# Substitutions in a minibinder against the copper chaperone PCu(A)C

The target was the copper chaperone PCu(A)C from an unclassified Lysobacter.

Target sequence: MKTLAFFLGALVLPMMGCAQSKPAICAPQFTQATVRVMPVEMPMQAAYVTIHNPCKQVIEITSASSSGWADVSLHSTQIVNGVSKMRAMPVLTIAPGATVQMHSGGTHIMLMSPTRKVRAGDRTELTFTLRDGRTLRVPFAVKPI

Starting binder sequence: GIREEIDKFVKENPKFKPPAYLADIFEIEYPYAIFYRENGKLVFIAAKTLEVLFREAKEIIKQ

A model of the two together, with the target as the first chain:
Amino acid sequence: MKTLAFFLGALVLPMMGCAQSKPAICAPQFTQATVRVMPVEMPMQAAYVTIHNPCKQVIEITSASSSGWADVSLHSTQIVNGVSKMRAMPVLTIAPGATVQMHSGGTHIMLMSPTRKVRAGDRTELTFTLRDGRTLRVPFAVKPI
Amino acid sequence: GIREEIDKFVKENPKFKPPAYLADIFEIEYPYAIFYRENGKLVFIAAKTLEVLFREAKEIIKQ
């Protein structure tokens, strides 16, 4: 009678270090991105978007652009002594976990000098630049006022 | 009309420009508006009356 000795080899799963994912770069989330358009041609349009920062760090948007307009800027509104004053913002700052909802009478995007006629139902795109150098392309729907 | 008064004011005060349909574009309760550049950047001012609008514009000129 021959006794068979079975060697129990420990199954060592190799740690596959070559599949290191780069740290996921957390990004702002854009929703309800809309350009508002009049039924007649206008020298400018207003745009609105909701921006949520799901990140643990502050997000700073330093500029915006689009091939559809010669000039794109972020604006805030202040009302002082019965005067509404709309000024360009050098930066839009979004705290960790915060949401900025753009709307009329508040923060908005100003779109000056369209490069072609802007009509309801058109598709367009804005590019946002972050302080860290990233650019984010965001589709905007063109809707009637 | 109101547009003619704004156009006259802007002609006399070339720092300012008249945006057509500003209240409709920005969907605000301040129908009388003009814009100008401050350090190369656009600034819009709007008011409920031409009197308030033009008074604010004249204060800006003094700066």
């Amino acid at each position: 009678m021959k006794t068979l000795a079975f060697f129990l080899g420990a199954l060592v799963l190799p740690m596959m270090g070559c599949a290191q994912s780069k740290p996921a770069i957390c990004a702002p989330q854009f929703t309800q991105a809309t350009v508002r358009v009049m039924p007649v041609e206008m020298p400018m349009q207003a745009a609105y978007v909701t921006i949520h920062n799901p990140c643990k760090q502050v997000i700073e948007i330093t500029s915006a652009s689009s091939s559809g307009w010669a000039d794109v800027s972020l604006h805030s509104t202040q009302i002082v002594n019965g005067v509404s004053k709309m000024r360009a913002m050098p930066v839009l700052t979004i705290a960790p976990g915060a949401t900025v909802q753009m709307h009329s009478g508040g923060t908005h995007i100003m779109l000056m000098s369209p490069t072609r006629k802007v009509r309801a139902g058109d598709r367009t795109e804005l590019t946002f630049t972050l302080r860290d150098g990233r650019t984010l392309r965001v589709p905007f729907a063109v809707k009637p006022i | 009309g109101i547009r003619e008064e704004i156009d006259k004011f802007v002609k006399e005060n070339p720092k300012f420009k008249p945006p057509a349909y500003l209240a409709d574009i920005f969907e605000i309760e301040y129908p009388y508006a003009i814009f100008y550049r401050e350090n190369g950047k656009l600034v819009f001012i709007a008011a409920k009356t031409l009197e308030v609008l033009f008074r604010e514009a004249k204060e800006i000129i003094k700066q």

All structures and binding outcomes described here were computed rather than measured.

## D24Y and Y36R

The variant with D24Y and Y36R was a far poorer predicted binder than the starting sequence, which remained the working design. Binder Asp24, in helix 2, had rested against target Met38, while Tyr36 in strand 1 had grazed target Lys85. The variant could not be placed reliably on the target. An arginine near Lys85 may have been repelled, though the bulky new tyrosine could also have been responsible.

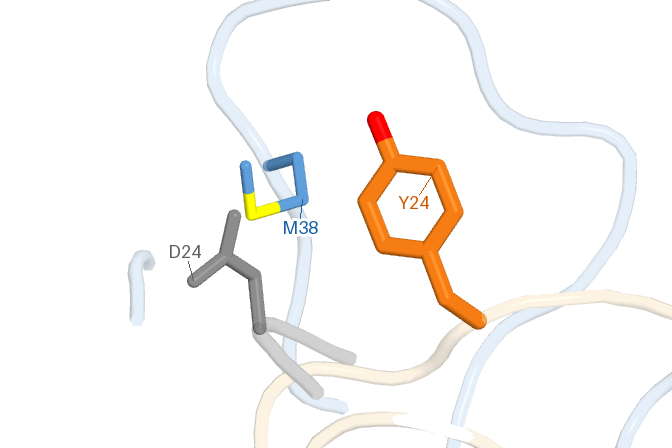
D24Y overlaid on the earlier pose beside target Met38, with the old side chain gray, the new one orange and the target blue. Only one of the repeated predictions is pictured each time, with dashes for its possible hydrogen bonds; the discussion ignores those that don't recur across predictions.

## I25R and I45V

Pairing I25R with I45V gave a poorer predicted binder. Binder Ile25 in helix 2 had nestled against target Met42, Met44 and Gln45, whereas arginine found no lasting partner, perhaps because its charge suited the methionines badly. In strand 2, the shorter Val45 kept target Lys85 but lost Val83. Binder Asp24 and Phe26 also lost contact with target Met38 and Met86, respectively.

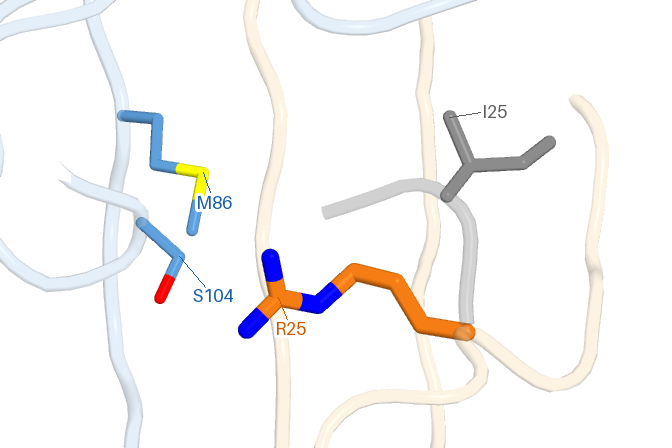
I25R with target Met86 and Ser104, the old binder overlaid on the new pose.

## E38D and A47R

With E38D and A47R, predicted binding was far poorer, and no dependable complex emerged. Binder Glu38 in strand 1 had formed a salt bridge with target Arg87, which the shorter aspartate may have failed to reach. Binder Ala47 had only brushed target Gly82, and arginine may have crowded that spot.

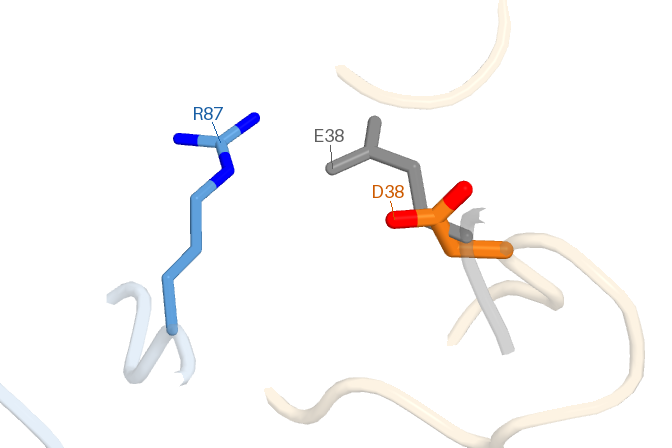
E38D overlaid on the earlier pose, with target Arg87.

## I25N and A46S

I25N and A46S made a much poorer predicted binder with no reliable placement. Polar asparagine probably could not replace the hydrophobic contact of binder Ile25 with the target's methionines. Binder Ala46 in strand 2 had shared a backbone hydrogen bond with target Ser84, which serine could in principle have kept.

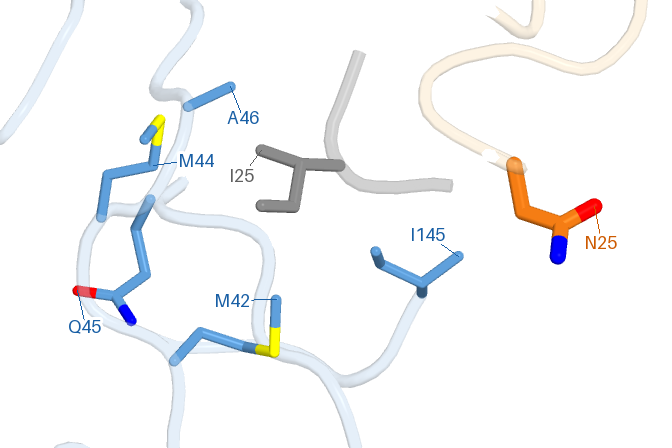
I25N overlaid on the earlier pose, with target Met42, Met44 and Gln45.

## F26I and I60L

The F26I and I60L variant was a poorer predicted binder. Binder Phe26 in helix 2 had lain against target Ala46, Met86, His108 and Met110, but isoleucine merely skimmed Ser104, suggesting that the site needed the larger ring. Binder Asp24 and Ile25 also parted from target Met38 and Met44, respectively. Closer contact between binder Leu60 and target Lys85 did not compensate, nor did a hydrogen bond from binder Glu27 to the target's Gly105 backbone.

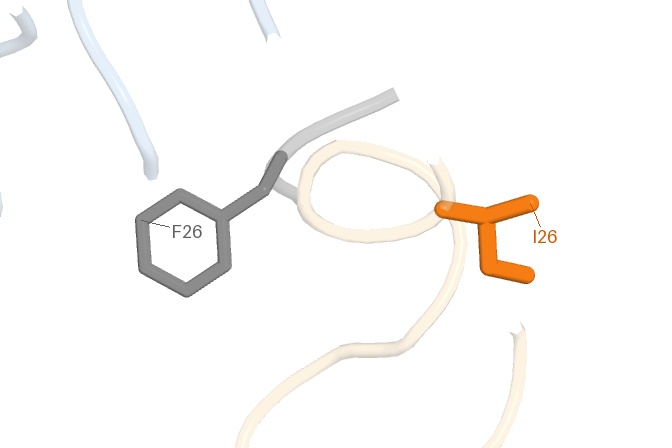
F26I, with the old binder overlaid on the new pose and no target residue near enough to draw.

## E27D and Y36F

Combining E27D and Y36F produced a far poorer predicted binder. Glu27, in a binder loop, had formed a salt bridge with target Arg36 and touched Ile145. Aspartate did neither, suggesting that reach mattered as well as charge. Binder Phe36 had no stable contact. Binder Phe35 and Leu42 gained target Met44 and His75, respectively, while binder Val43 and Phe44 lost target Lys85 and His75.

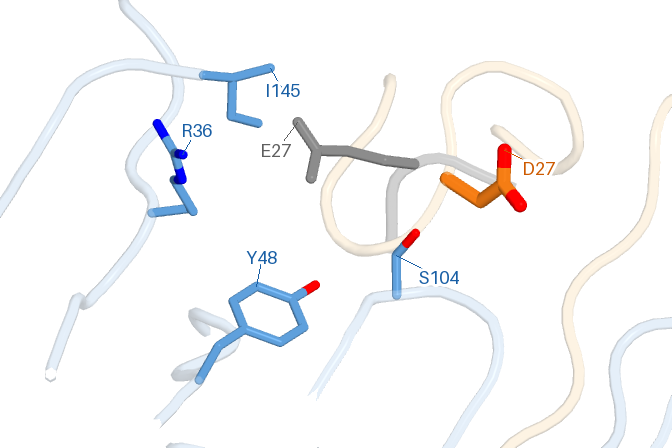
E27D with target Arg36, Tyr48, Ser104 and Ile145.

## I25M and E56I

Predicted binding was much poorer with I25M and E56I, and the binder's position was uncertain. Binder Glu56 in helix 3 had touched target Val83 and made a salt bridge with Lys85, which isoleucine cannot form. Methionine kept position 25 hydrophobic but changed its shape, so either substitution could have contributed.

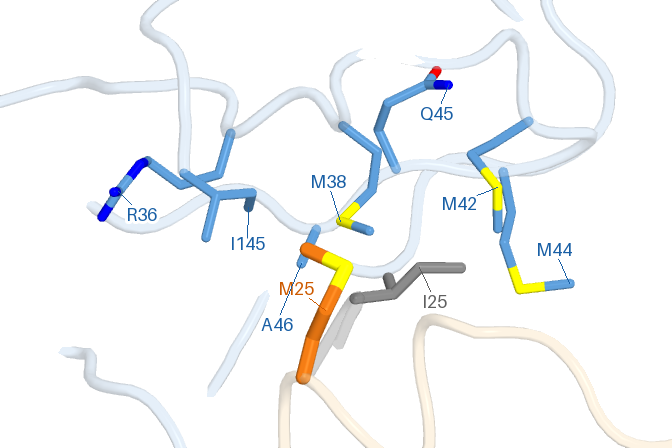
I25M with nearby target residues, including Met42, Met44 and Gln45.

## E27V and A46Y

E27V with A46Y gave a far poorer predicted binder that could not be positioned with confidence. Valine removed the charge that had paired with target Arg36. Tyrosine may also have been too large where the binder's strand 2 hydrogen-bonded to target Ser84.

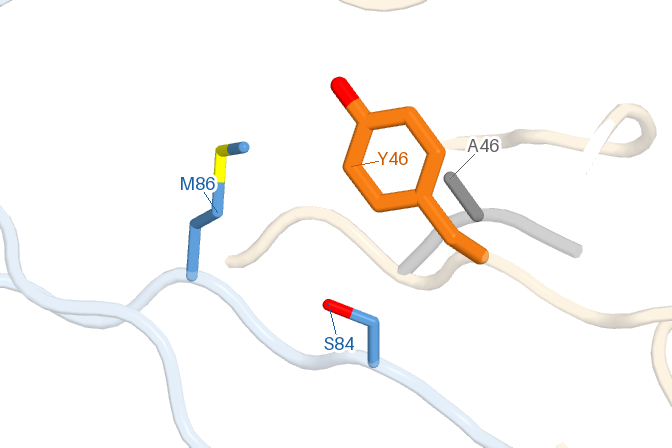
A46Y with target Ser84 and Met86.

## F44I and E56L

The variant carrying F44I and E56L was a much poorer predicted binder, without a trustworthy pose. Binder Phe44 in strand 2 had contacted target Met44, His75, Met86 and Met110, and shared a backbone hydrogen bond with Met86. Aromatic rings pack well against methionine, and isoleucine probably filled this space less fully. Binder Leu56 also lacked the charge to pair with target Lys85.

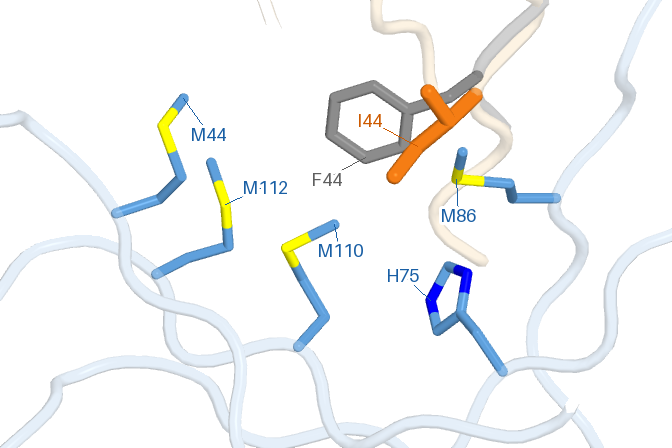
F44I with target Met44, His75, Met86, Met110 and Met112.

## I28N and F44E

I28N and F44E yielded a far poorer predicted binder with no well-defined complex. Binder Ile28, in a loop, had only grazed target Met86 and Gly105. The likelier cause was therefore F44E, which put a charge where the ring had sat among methionines, although it was not tested alone.

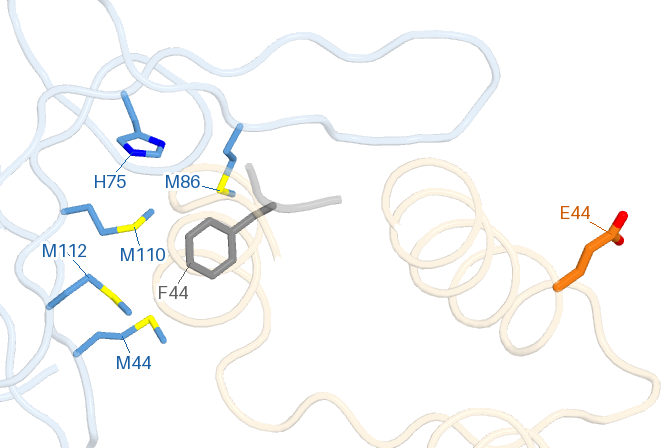
F44E overlaid on the earlier pose, with target Met44, His75, Met86, Met110 and Met112.

## I28T and I61L

I28T and I61L gave a better predicted binder, which became the working design. Binder Thr28 gave up the faint contacts with target Met86 and Gly105, and position 61 in helix 3 had no lasting contact before or after. Binder Glu27, however, gained a backbone hydrogen bond to target Ser104. The loop may have settled more favorably, but the contacts did not show which substitution helped.

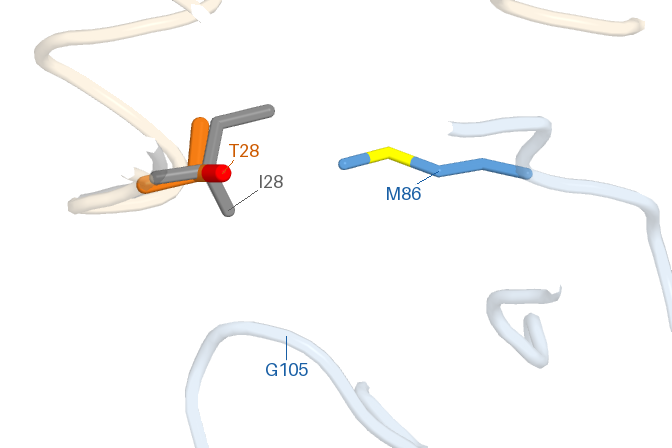
I28T with target Met86 and Gly105.

## E27S and E38L

Against the new working design, the E27S and E38L variant was a far poorer predicted binder. The salt bridges to target Arg36 and Arg87 both disappeared, probably the main cost. Binder Tyr21, Asp24 and Ile25 also lost target Met42, Met38 and Gln45, respectively. New contacts from binder Tyr30 and Phe35 to target Gly82 and Met44 did not offset this.

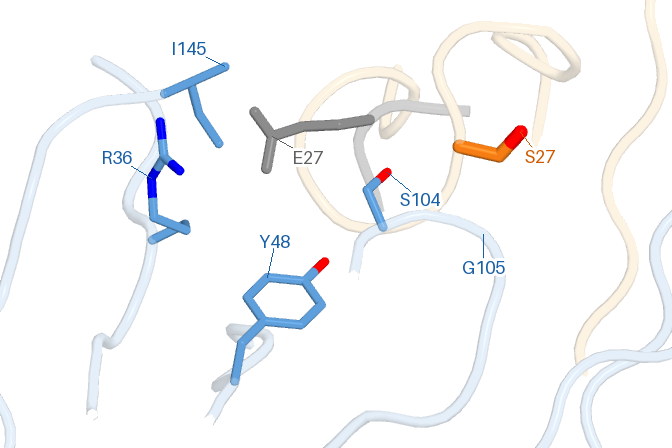
E27S with target Arg36, Tyr48, Ser104, Gly105 and Ile145.

## P19F and K41E

Together, P19F and K41E made a better predicted binder, and both entered the working design. Pro19, in a binder loop, had made no stable contact, whereas phenylalanine reached target Met44, plausibly extending the hydrophobic interface. Position 41 in strand 2 went from no lasting contact to brushing target Ala88. Binder Phe26 also gained a backbone hydrogen bond to target Ser104.

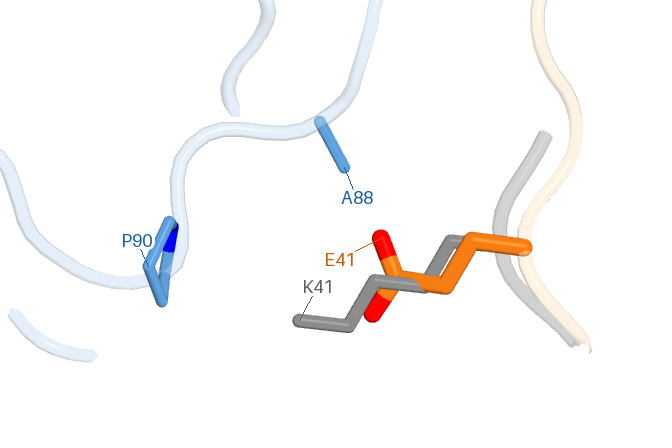
K41E with target Ala88 and Pro90.

## D24E and E41K

The variant with D24E and the reversion E41K was a better predicted binder and replaced the working design. Binder Glu24 kept the contact with target Met38, the restored Lys41 leaned on target Ala88, and binder Phe19 additionally reached target Pro43. The longer side chains may have packed more easily. The result also hinted that P19F, rather than K41E, had driven the previous gain.

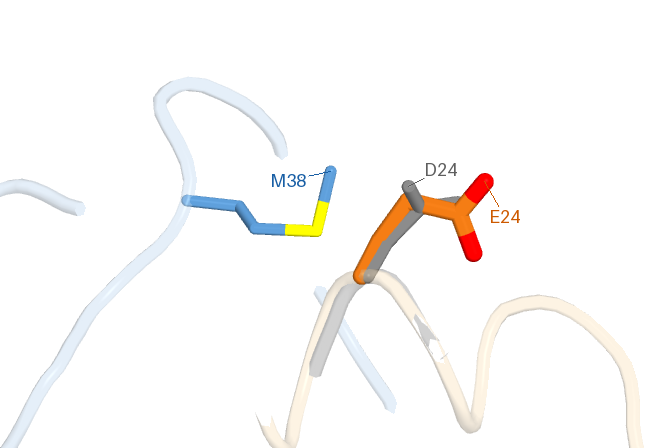
D24E with target Met38.

## E38Y and V43I

E38Y and V43I led to a much poorer predicted binder whose placement was unreliable. Tyrosine removed the charge that had paired with target Arg87. Binder Val43 in strand 2 had sat against target Lys85 and Arg87, where the larger isoleucine may have fitted less well.

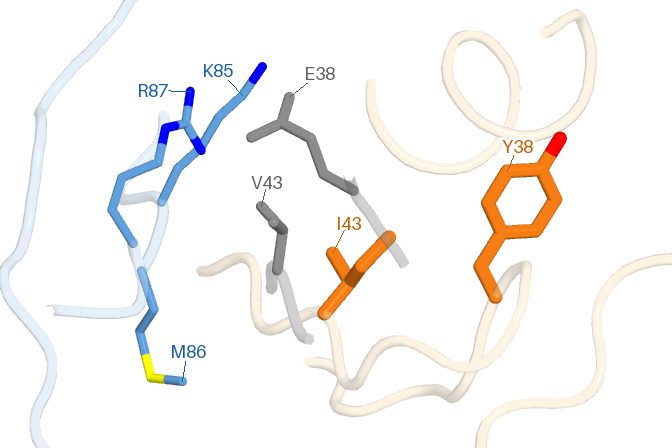
V43I and E38Y with target Lys85, Met86 and Arg87.

## F26D and A46P

With F26D and A46P, predicted binding was far poorer and no convincing pose was found. Aspartate put a charge where binder Phe26 had met target Met44, Met86 and Met110. Proline lacks a backbone amide hydrogen and may have disrupted the strand pairing at target Ser84.

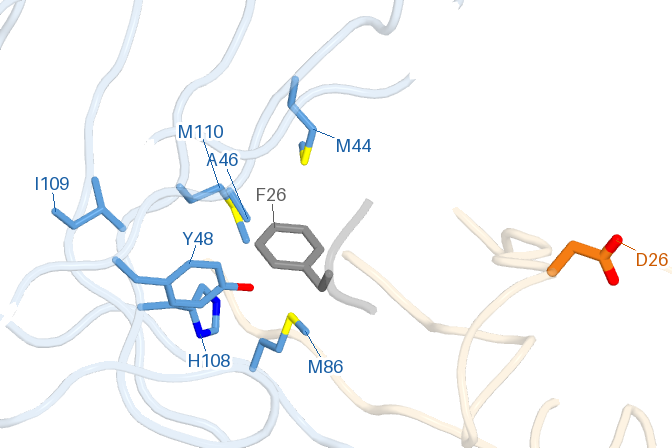
F26D overlaid on the earlier pose, with target residues including Met44, Ala46, Met86, His108 and Met110.

## The final design: P19F, D24E, I28T and I61L

The best design carried these four substitutions. It was a far better predicted binder than the starting sequence, with a confidently modelled interface.

Final binder sequence: GIREEIDKFVKENPKFKPFAYLAEIFETEYPYAIFYRENGKLVFIAAKTLEVLFREAKEILKQ

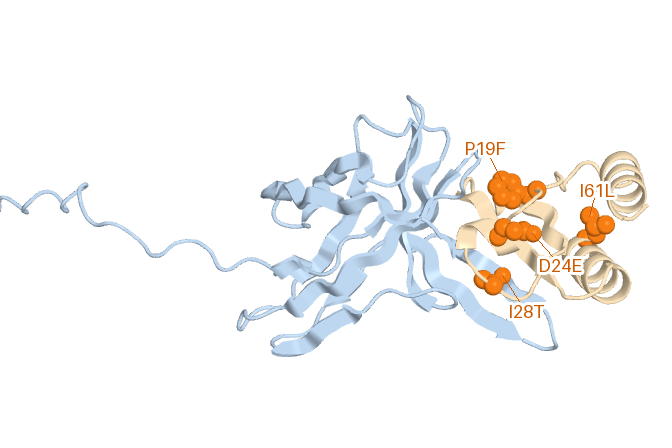
The final complex, with the target pale blue, the binder pale orange and side chains that differ from the start as orange spheres.

## What the predictions favored

The predictions favored hydrophobic side chains against the target's methionine-rich surface: aromatic rings at binder positions 26 and 44, isoleucine at 25, and probably phenylalanine at 19. Around them, they favored glutamates at binder positions 27, 38 and 56, paired with target Arg36, Arg87 and Lys85, respectively. Backbone hydrogen bonds joined binder Phe44 and Ala46 to target Met86 and Ser84, and binder Phe26 and Glu27 to target Ser104.

They disfavored variants that put charged or polar residues in the hydrophobic center, shrank its rings, shortened or neutralized the salt-bridging glutamates, or replaced the binder's small Ala46. Gains came from peripheral changes that left these anchors intact. Because substitutions came in pairs, each single-position preference remained an inference.